Q: A histidine sits on a strand of the target, phage baseplate assembly protein V, at a site otherwise built largely from loops. How does a 94-residue minibinder meet that surface?

The target: TLGLLPETEQVVPPVKELHVGIVEKYQRDSQSLGRIPVKIPALNLTNGTLFARLGKPYASHESGFCFYPEPGDEVIISFFDGDPRFPVILGSMHNPKNKAPLEPSEKNPVKTLVIKQGENQQAFIFDNKDQTLTLHSGKNKLSLQQDKDITLNSAKNLITQAQEIKIEAQKSLSAAGKSGVDIKGAKINLTQ

The starting binder: GLSSEEIQKKVKKLIKKLKKAKKKDKMEYLLDIAIAAGEDLEYFKQLKDELVKIIKNNFTSREVKYFYIIATQYFYDREIDAIPELTEIYLEVI

Predicted complex (target, then binder):
Amino acid sequence: TLGLLPETEQVVPPVKELHVGIVEKYQRDSQSLGRIPVKIPALNLTNGTLFARLGKPYASHESGFCFYPEPGDEVIISFFDGDPRFPVILGSMHNPKNKAPLEPSEKNPVKTLVIKQGENQQAFIFDNKDQTLTLHSGKNKLSLQQDKDITLNSAKNLITQAQEIKIEAQKSLSAAGKSGVDIKGAKINLTQ
Amino acid sequence: GLSSEEIQKKVKKLIKKLKKAKKKDKMEYLLDIAIAAGEDLEYFKQLKDELVKIIKNNFTSREVKYFYIIATQYFYDREIDAIPELTEIYLEVI
């Protein structure tokens, strides 16, 4: 089947409301549907785990969003056809224990996708205060300011490799290395 | 795997514990009862009327709803063939 719900022979009272769940330690999904183990908060039951499918903005053959919640995350649960056998996670929520990387504000100038675990942070940032798009991994950064500078900063090495590299400036081109500049080629043309 | 006799003995002990338990602890016993009894379908069918009485006497409608959701998912995920009987209990309670 293509994930279609199995036909039920008995009338089952529908579960119509949305419910809050807390994600638990990951376990192998016996049905190979990528189901996430969750519990209903305040019902700390030994065998109270629900296995819910994760609703995604895009899920196709070897393509899609793979942003699985972390154990402890607060999620929204609904049920396919209201059937308690088939819970689905509709999304995740920040809360006082799992605070958002940004707070809503009057102007709300920044939108971001942030992944942070301990000292490790990667982010994709849309900043409309300075009209800048930024991609970074820690201190390594690529910034695109609208109609202004493009900046590429590396905390260590910047390595550029291609079949062809073309660099052209309408005014000047400057290259400097404190420990030296190595230029190698079968042919090096310097013209005025 | 427990024998049918062992299951029935376990369930009878759990029912006694449920009746004596404080309100906050009753749901754990109810779920344990359903899980244990679900392994013996013929016993589960015989237990239906007693479970309906226990549930009506000890739980709110909201608690019954969550019990039904959790027990149904547990039975489904572990292929316990007692979901129709569980559903009959739920429908009779509500």
């Amino acid at each position: 089947t293509l994930g279609l719900l199995p036909e039920t022979e008995q009338v089952v009272p529908p579960v119509k409301e949305l419910h809050v769940g807390i994600v638990e330690k990951y376990q192998r999904d016996s049905q190979s549907l990528g189901r996430i183990p969750v519990k209903i908060p305040a019902l700390n039951l030994t065998n109270g785990t629900l296995f819910a499918r994760l609703g995604k903005p895009y899920a196709s053959h070897e393509s899609g969003f793979c942003f699985y919640p972390e154990p402890g995350d607060e999620v929204i649960i609904s049920f396919f056809d209201g059937d308690p056998r088939f819970p689905v996670i509709l999304g995740s929520m920040h809360n006082p224990k799992n605070k958002a990387p940004l707070e809503p504000s009057e102007k709300n100038p920044v939108k971001t996708l942030v992944i942070k675990q301990g000292e490790n942070q990667q982010a994709f940032i849309f900043d409309n205060k300075d009209q800048t798009l930024t991609l970074h991994s820690g201190k390594n950064k690529l910034s695109l300011q609208q109609d202004k500078d493009i900046t590429l900063n590396s905390a260590k090495n910047l390595i550029t490799q291609a079949q062809e590299i073309k660099i052209e400036a309408q005014k000047s081109l400057s290259a400097a290395g404190k420990s030296g500049v190595d230029i190698k080629g079968a042919k090096i043309n310097l013209t005025q | 795997g427990l024998s049918s006799e062992e299951i029935q003995k376990k369930v009878k002990k759990l029912i006694k514990k449920l009746k004596k338990a404080k309100k906050k602890d009753k749901m754990e016993y109810l779920l344990d009862i359903a899980i244990a009894a679900g392994e013996d379908l013929e016993y589960f069918k015989q237990l239906k009327d007693e479970l309906v009485k226990i549930i009506k006497n000890n739980f709110t409608s909201r608690e019954v709803k969550y019990f039904y959701i959790i027990a149904t998912q547990y039975f489904y995920d572990r292929e316990i063939d007692a979901i129709p009987e569980l559903t009959e209990i739920y429908l009779e309670v509500i």

A: Binder helix 4 lies across that histidine, H19, and the target's L50 and F79. Helix 2 meets the target loop around L45, and helix 5 reaches the target's P13. All structures and binding outcomes here are computed by a model, not measured. Each mutant is compared with the baseline, the best design so far.

Q: Take the binder changes D32I and D77Q. D32 grazes the target's N47, while D77 forms a salt bridge with its R35 and rests on F51. Is this mutant predicted to hold on as well as the start?

A: No, it is predicted to hold far less well. I32 still grazes N47 and Q77 keeps F51, but the salt bridge goes, as does the hydrogen bond from binder Q73 to the F51 backbone. Losing the charge opposite R35 is a plausible cause, though I32 may contribute.

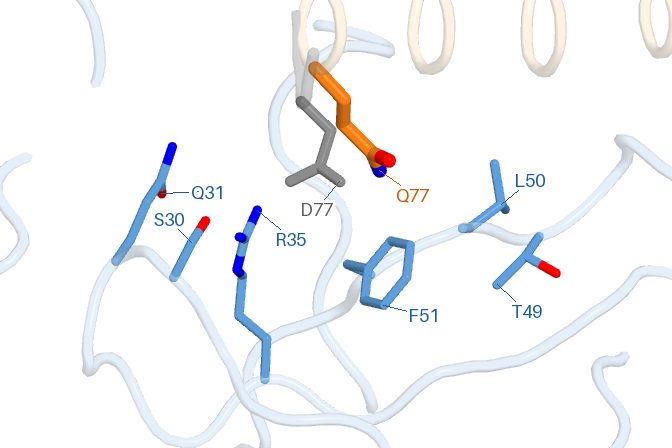
D77Q near the target's R35 and F51, with the old side chain gray, the new one orange and target residues blue. Only one of the repeated predictions is pictured each time, with dashes for its possible hydrogen bonds; the text follows the consensus of the predictions, so the two can differ.

Q: Y68 lies against the target's V12 and P84, and Y76 against its R85 and F86. What would you anticipate from Y68F with Y76H?

A: Essentially no change in predicted binding, so the baseline stays. F68 touches V12 and P13, and H76 keeps both of the tyrosine's partners. Rings replacing rings probably preserve enough of the packing.

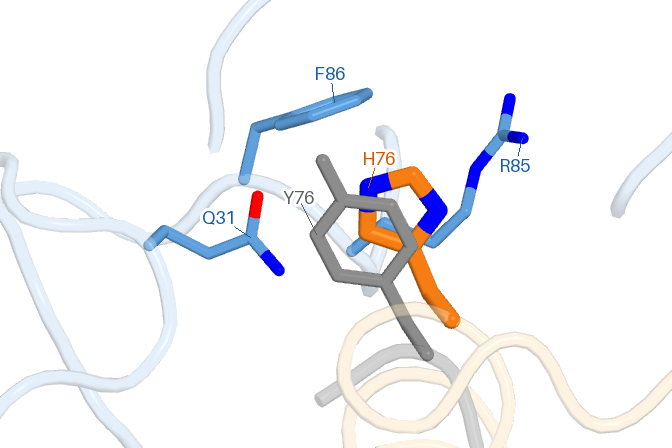
Y76H beside the target's R85 and F86.

Q: M27 and E28 both contact the target's L45, and E28 hydrogen-bonds to its T46. Is the M27L, E28Y mutant modelled as a stronger binder?

A: Yes, it is predicted to be stronger, and it becomes the baseline. L27 reaches the target's L43 as well as L45. Y28 gives up T46 but lies against N47 and makes a backbone hydrogen bond to it, and binder D32 now bonds to N47 too. Leucine may suit the hydrophobic pair, though neither change is isolated.

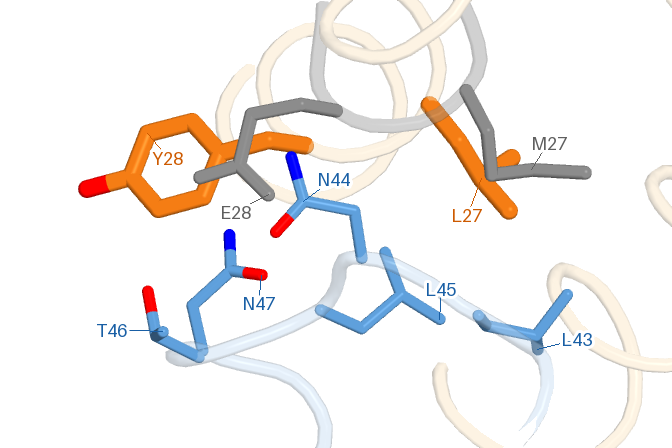
M27L and E28Y along the target loop from L43 to N47.

Q: Y66 hydrogen-bonds to the target's H19 and nestles against I40 and L43, while L91 covers its P13. Would Y66H with L91N be expected to raise or lower binding?

A: It is predicted to lower it, and sharply. The model finds no reliable placement for the binder, so there are no new contacts to read. Both changes shrink hydrophobic surface, and histidine may be too short to bond as tyrosine does.

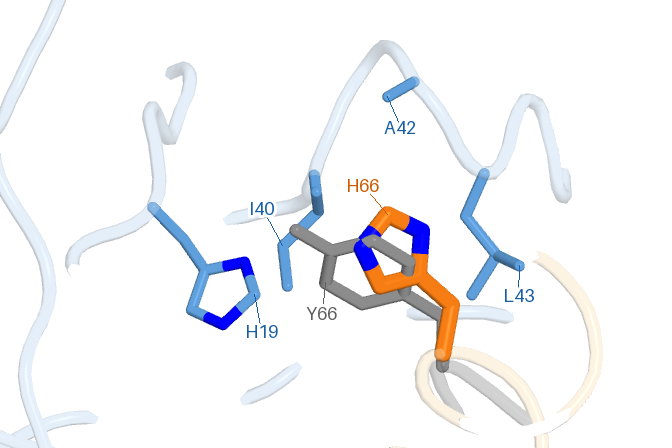
Y66H near the target's H19, I40 and L43.

Q: L27 sits on the target's L43 and L45. What does L27P do to computed affinity, paired with the same L91N over P13?

A: Predicted affinity falls steeply. P27 retains only L45, N91 hardly reaches P13, and binder Y28 shifts from the target's N47 to N44. Proline may distort helix 2, and asparagine is a poor cover for a hydrophobic ring, so either could be responsible.

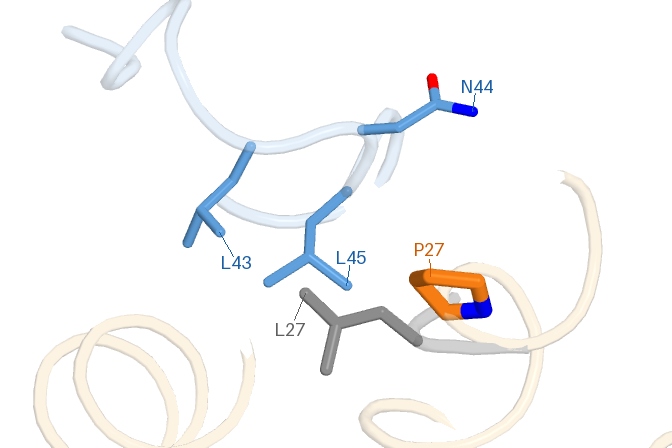
L27P beside the target's L43, N44 and L45.

Q: Now L27F, over those same leucines, comes with I70V, where isoleucine contacts the target's G48 and L50. Is the binder expected to hold on as well?

A: No, the prediction is far weaker, with no trustworthy bound arrangement. Phenylalanine could crowd the loop while valine leaves a gap, but that is only conjecture.

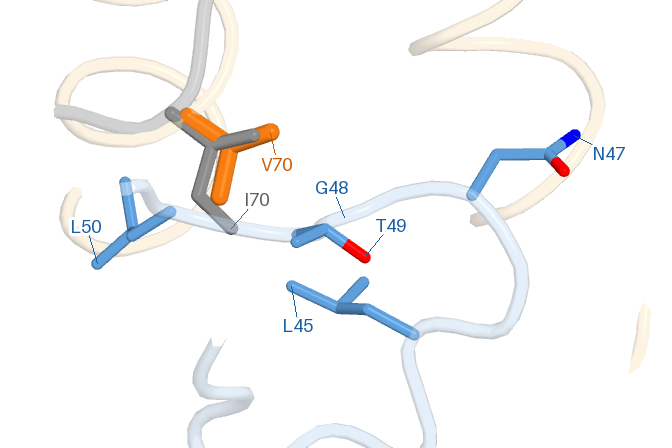
I70V near the target's G48 and L50.

Q: I69 fits among the target's V15, L50, F79 and P84, and Y76 rests on its R85 and F86. What should we expect from I69M with Y76F?

A: A large predicted decline. F76 keeps the same partners, whereas M69 holds V15 and F79 but trades L50 and P84 for H19. That points tentatively to methionine, whose longer chain may fit poorly here.

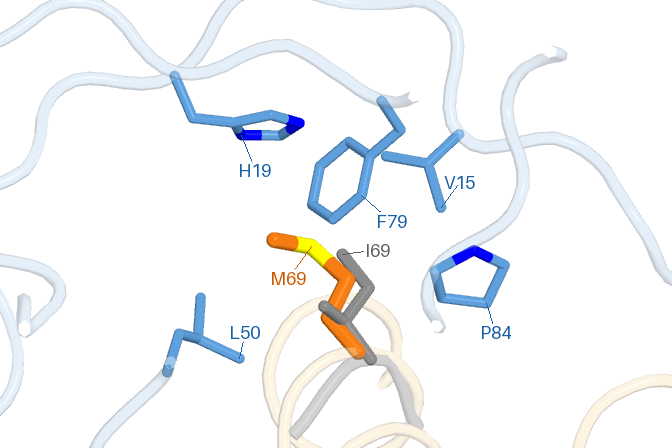
I69M among the target's V15, H19, L50, F79 and P84.

Q: Suppose that I69M comes instead with P84N, at the binder's own proline, which just brushes the target's Q10. Is that modelled as stronger than the baseline?

A: No, it is predicted to be much weaker, and the binder has no dependable placement. Methionine is common to both mutants, which adds to the suspicion, although removing proline could also disturb helix 5.

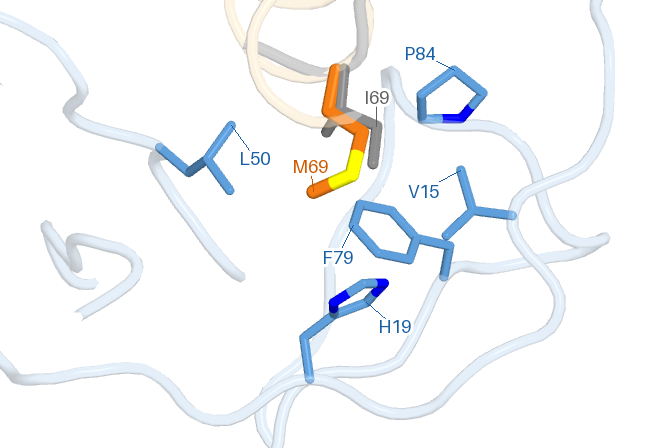
I69M with the target's V15, L50 and F79 nearby.

Q: Y28 engages the target's N47, and I35 has no lasting contact with the target. Would Y28Q with I35L be predicted to raise or lower binding?

A: It is expected to raise it, and both changes join the baseline. Q28 lies against L45 and hydrogen-bonds to T46 and N47, while L35 only skims N47. Binder K24 and R62 gain bonds to the target's N44 and P41. Glutamine's amide can both donate and accept hydrogen bonds, which plausibly suits this polar stretch.

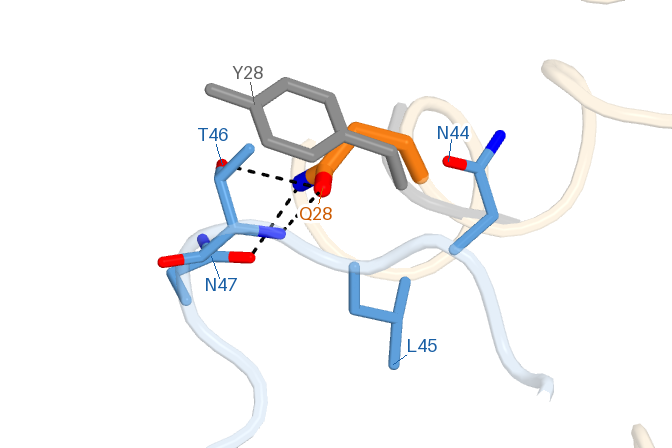
Y28Q beside the target's L45, T46 and N47.

Q: D77 now bonds to the target's Q31 as well as R35, and L27 still covers its L43 and L45. What does D77E with L27F do to modelled affinity?

A: It lowers the predicted affinity. E77 keeps the salt bridge and touches F51 but loses Q31. F27 keeps both leucines, yet the binder's bonds to N44 and P41 disappear. The larger side chains may nudge the helices out of position.

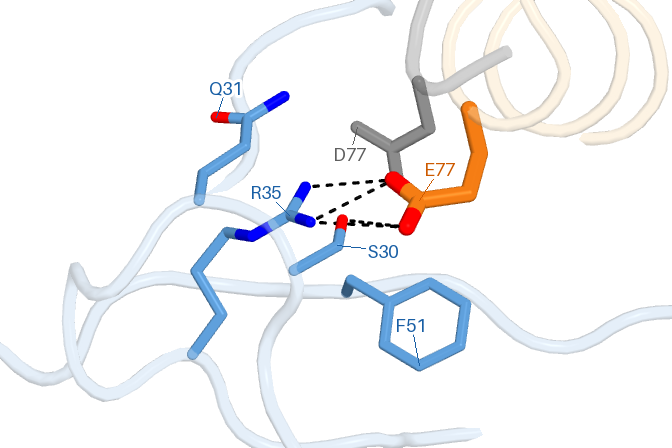
D77E near the target's Q31, R35 and F51.

Q: I69 remains among the target's V15, L50, F79 and P84, and T87 lightly touches its V11, V12 and P13. With I69A and T87S, is the binder still expected to hold on as well?

A: Yes, and it is predicted to hold even better, making this the baseline. A69 only grazes the isoleucine's partners, but S87 settles on P13. Binder K65 and Y68 now reach V15, and Y68 hydrogen-bonds to the P13 backbone. Smaller side chains may let the helices sit closer, though the credit cannot be divided.

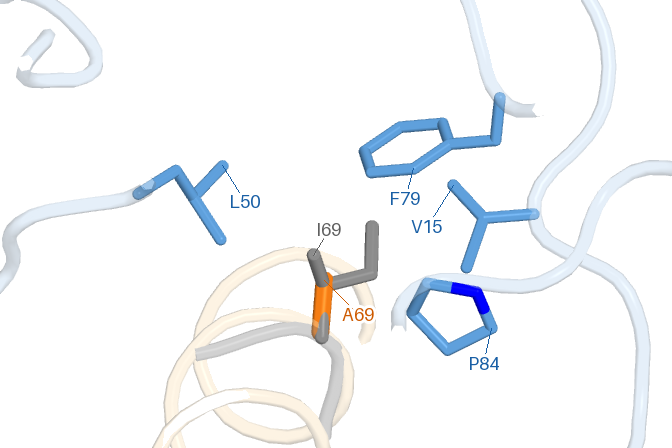
I69A facing the target's V15, L50, F79 and P84.

Q: Q28 touches the target's L45 and bonds to T46 and N47, and I70 lies on its G48 and L50. What would you anticipate from Q28M with I70H?

A: A large decline in computed binding. M28 keeps only a backbone bond to N47. H70 adds contacts with L45 and T49, but binder R62 loses P41. Methionine cannot replace the amide's bonds, and a polar ring may sit badly beside L50.

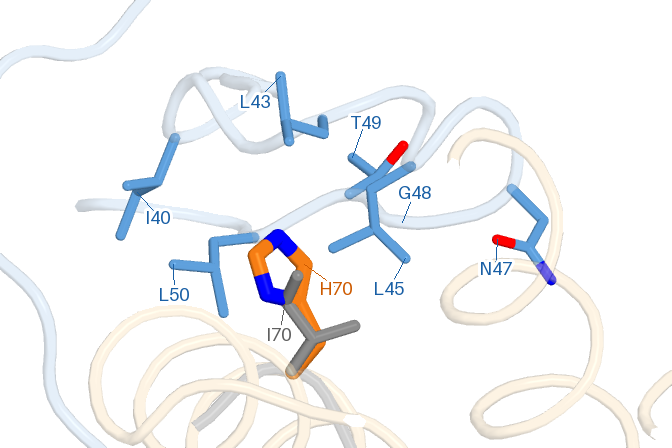
I70H near the target's L45, G48, T49 and L50.

Q: Y68 bonds to the target's P13 backbone and contacts P13, V15 and P84, while S87 also rests on P13. Is the Y68F, S87T mutant predicted to be stronger?

A: No, weaker in the prediction. T87 keeps P13, while F68 touches V12 and P13 without the hydrogen bond. Y68F was tolerated earlier, alongside Y76H, before that bond existed, so the hydroxyl may matter only in the present fit. Restoring threonine could also cost something.

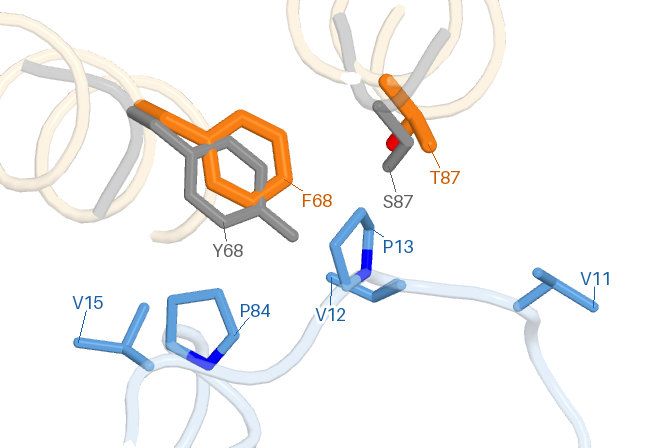
Y68F and S87T near the target's V12, P13 and V15.

Q: D32 hydrogen-bonds to the target's N47. Q73 bonds to the backbone of its F51 and R85 and also touches L50 and P87. Would D32Q with Q73L be expected to raise or lower binding?

A: It is predicted to lower it greatly, and no convincing complex emerges. Leucine's side chain cannot hydrogen-bond and might leave those backbone groups buried without partners, though D32Q may share the blame.

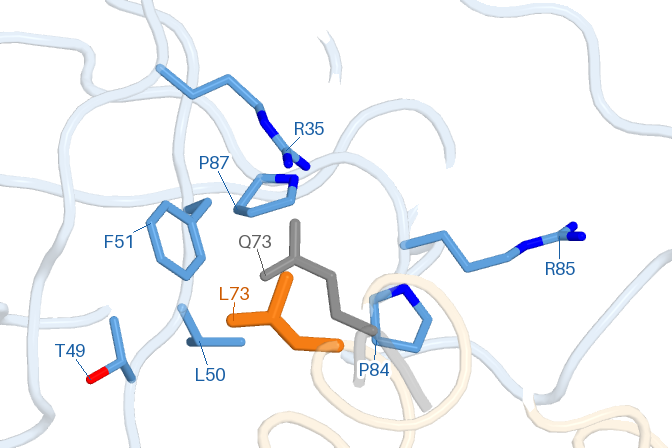
Q73L, overlaid on the baseline's pose, near the target's L50, F51, R85 and P87.

Q: L27 spans the target's L43 and L45, and Y68 its P13, V15 and P84. What do L27I and Y68L do to predicted affinity?

A: The model expects them to lower it. I27 loses L43, and L68 retains only P13, with no hydrogen bond. Both stay hydrophobic but cover less of the target, suggesting that shape and reach matter.

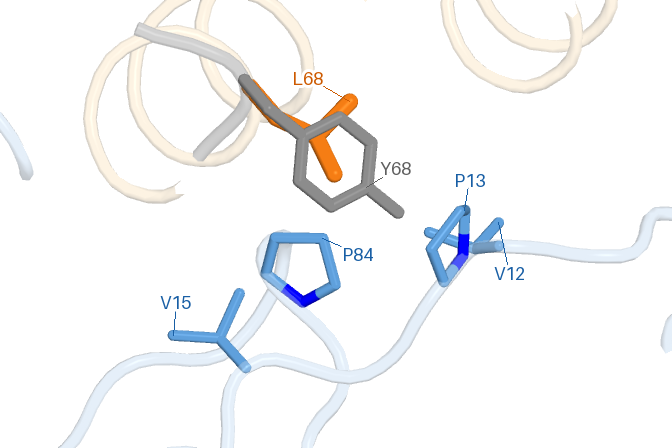
Y68L near the target's P13, V15 and P84.

Q: A69 skims the target's V15, L50, F79 and P84, and Q73 bonds to its F51 and R85 backbone. Is an A69F, Q73Y mutant expected to hold on as well?

A: No, it is predicted to hold less well. F69 presses on all those neighbors plus H19 and I40. Y73 keeps the F51 bond but loses the one to R85. Helix 2 also loses its bonds to N44 and L27's contact with L45, so bulk on helix 4 may lever it away.

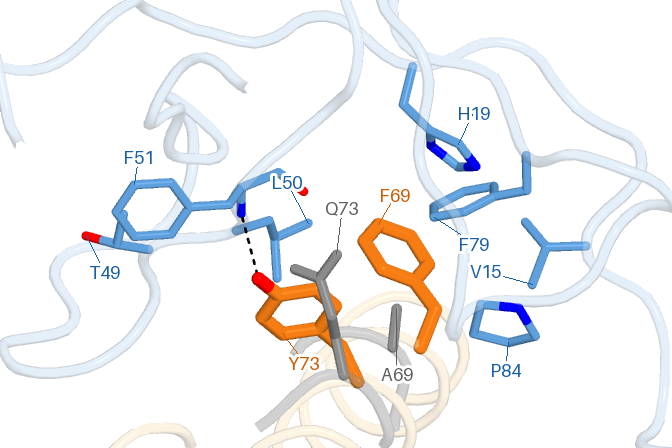
A69F and Q73Y near the target's V15, H19, L50, F51 and F79.

Q: Which design comes out best overall?

A: The one carrying M27L, E28Q, I35L, I69A and T87S. It is predicted to bind far better than the start, with a confidently modelled interface.

Its sequence: GLSSEEIQKKVKKLIKKLKKAKKKDKLQYLLDIALAAGEDLEYFKQLKDELVKIIKNNFTSREVKYFYAIATQYFYDREIDAIPELSEIYLEVI

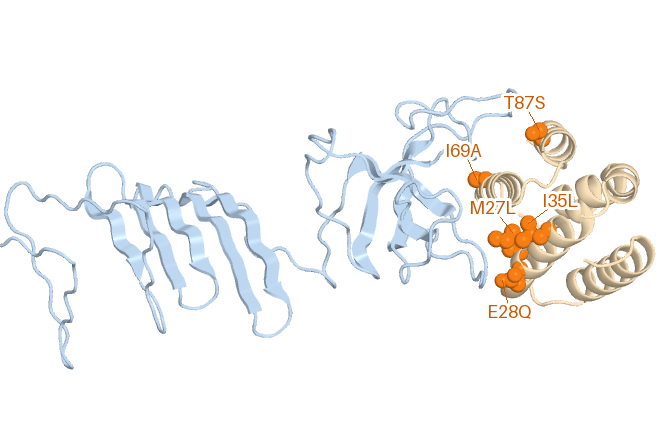
The final complex, with the target pale blue, the binder pale orange and side chains that differ from the start as orange spheres.

Q: What does this target want from a binder?

A: Since the changes come in pairs, single positions remain inferences. On helix 2, the predictions favor leucine at 27 over the target's L43 and L45, with glutamine at 28 and aspartate at 32 bonding to its T46 and N47 stretch.

On helix 4, they favor a small residue at 69, flanked by Y66 against the target's H19, Y68 bonded to its P13 backbone and I70 on its L50. Further along, they favor Q73 for backbone hydrogen bonds, a ring at 76 over the target's R85 and F86, and a short acid at 77 facing its R35. On helix 5, S87, Y90 and L91 cover the target's P13.

They disfavor proline, phenylalanine or isoleucine at 27, methionine or phenylalanine at 69, asparagine at 91, and losing the hydrogen-bonding groups at 28 and 73 or the charge at 77. Extra contacts at one position seem to help little if the rest of the binder loses its seat.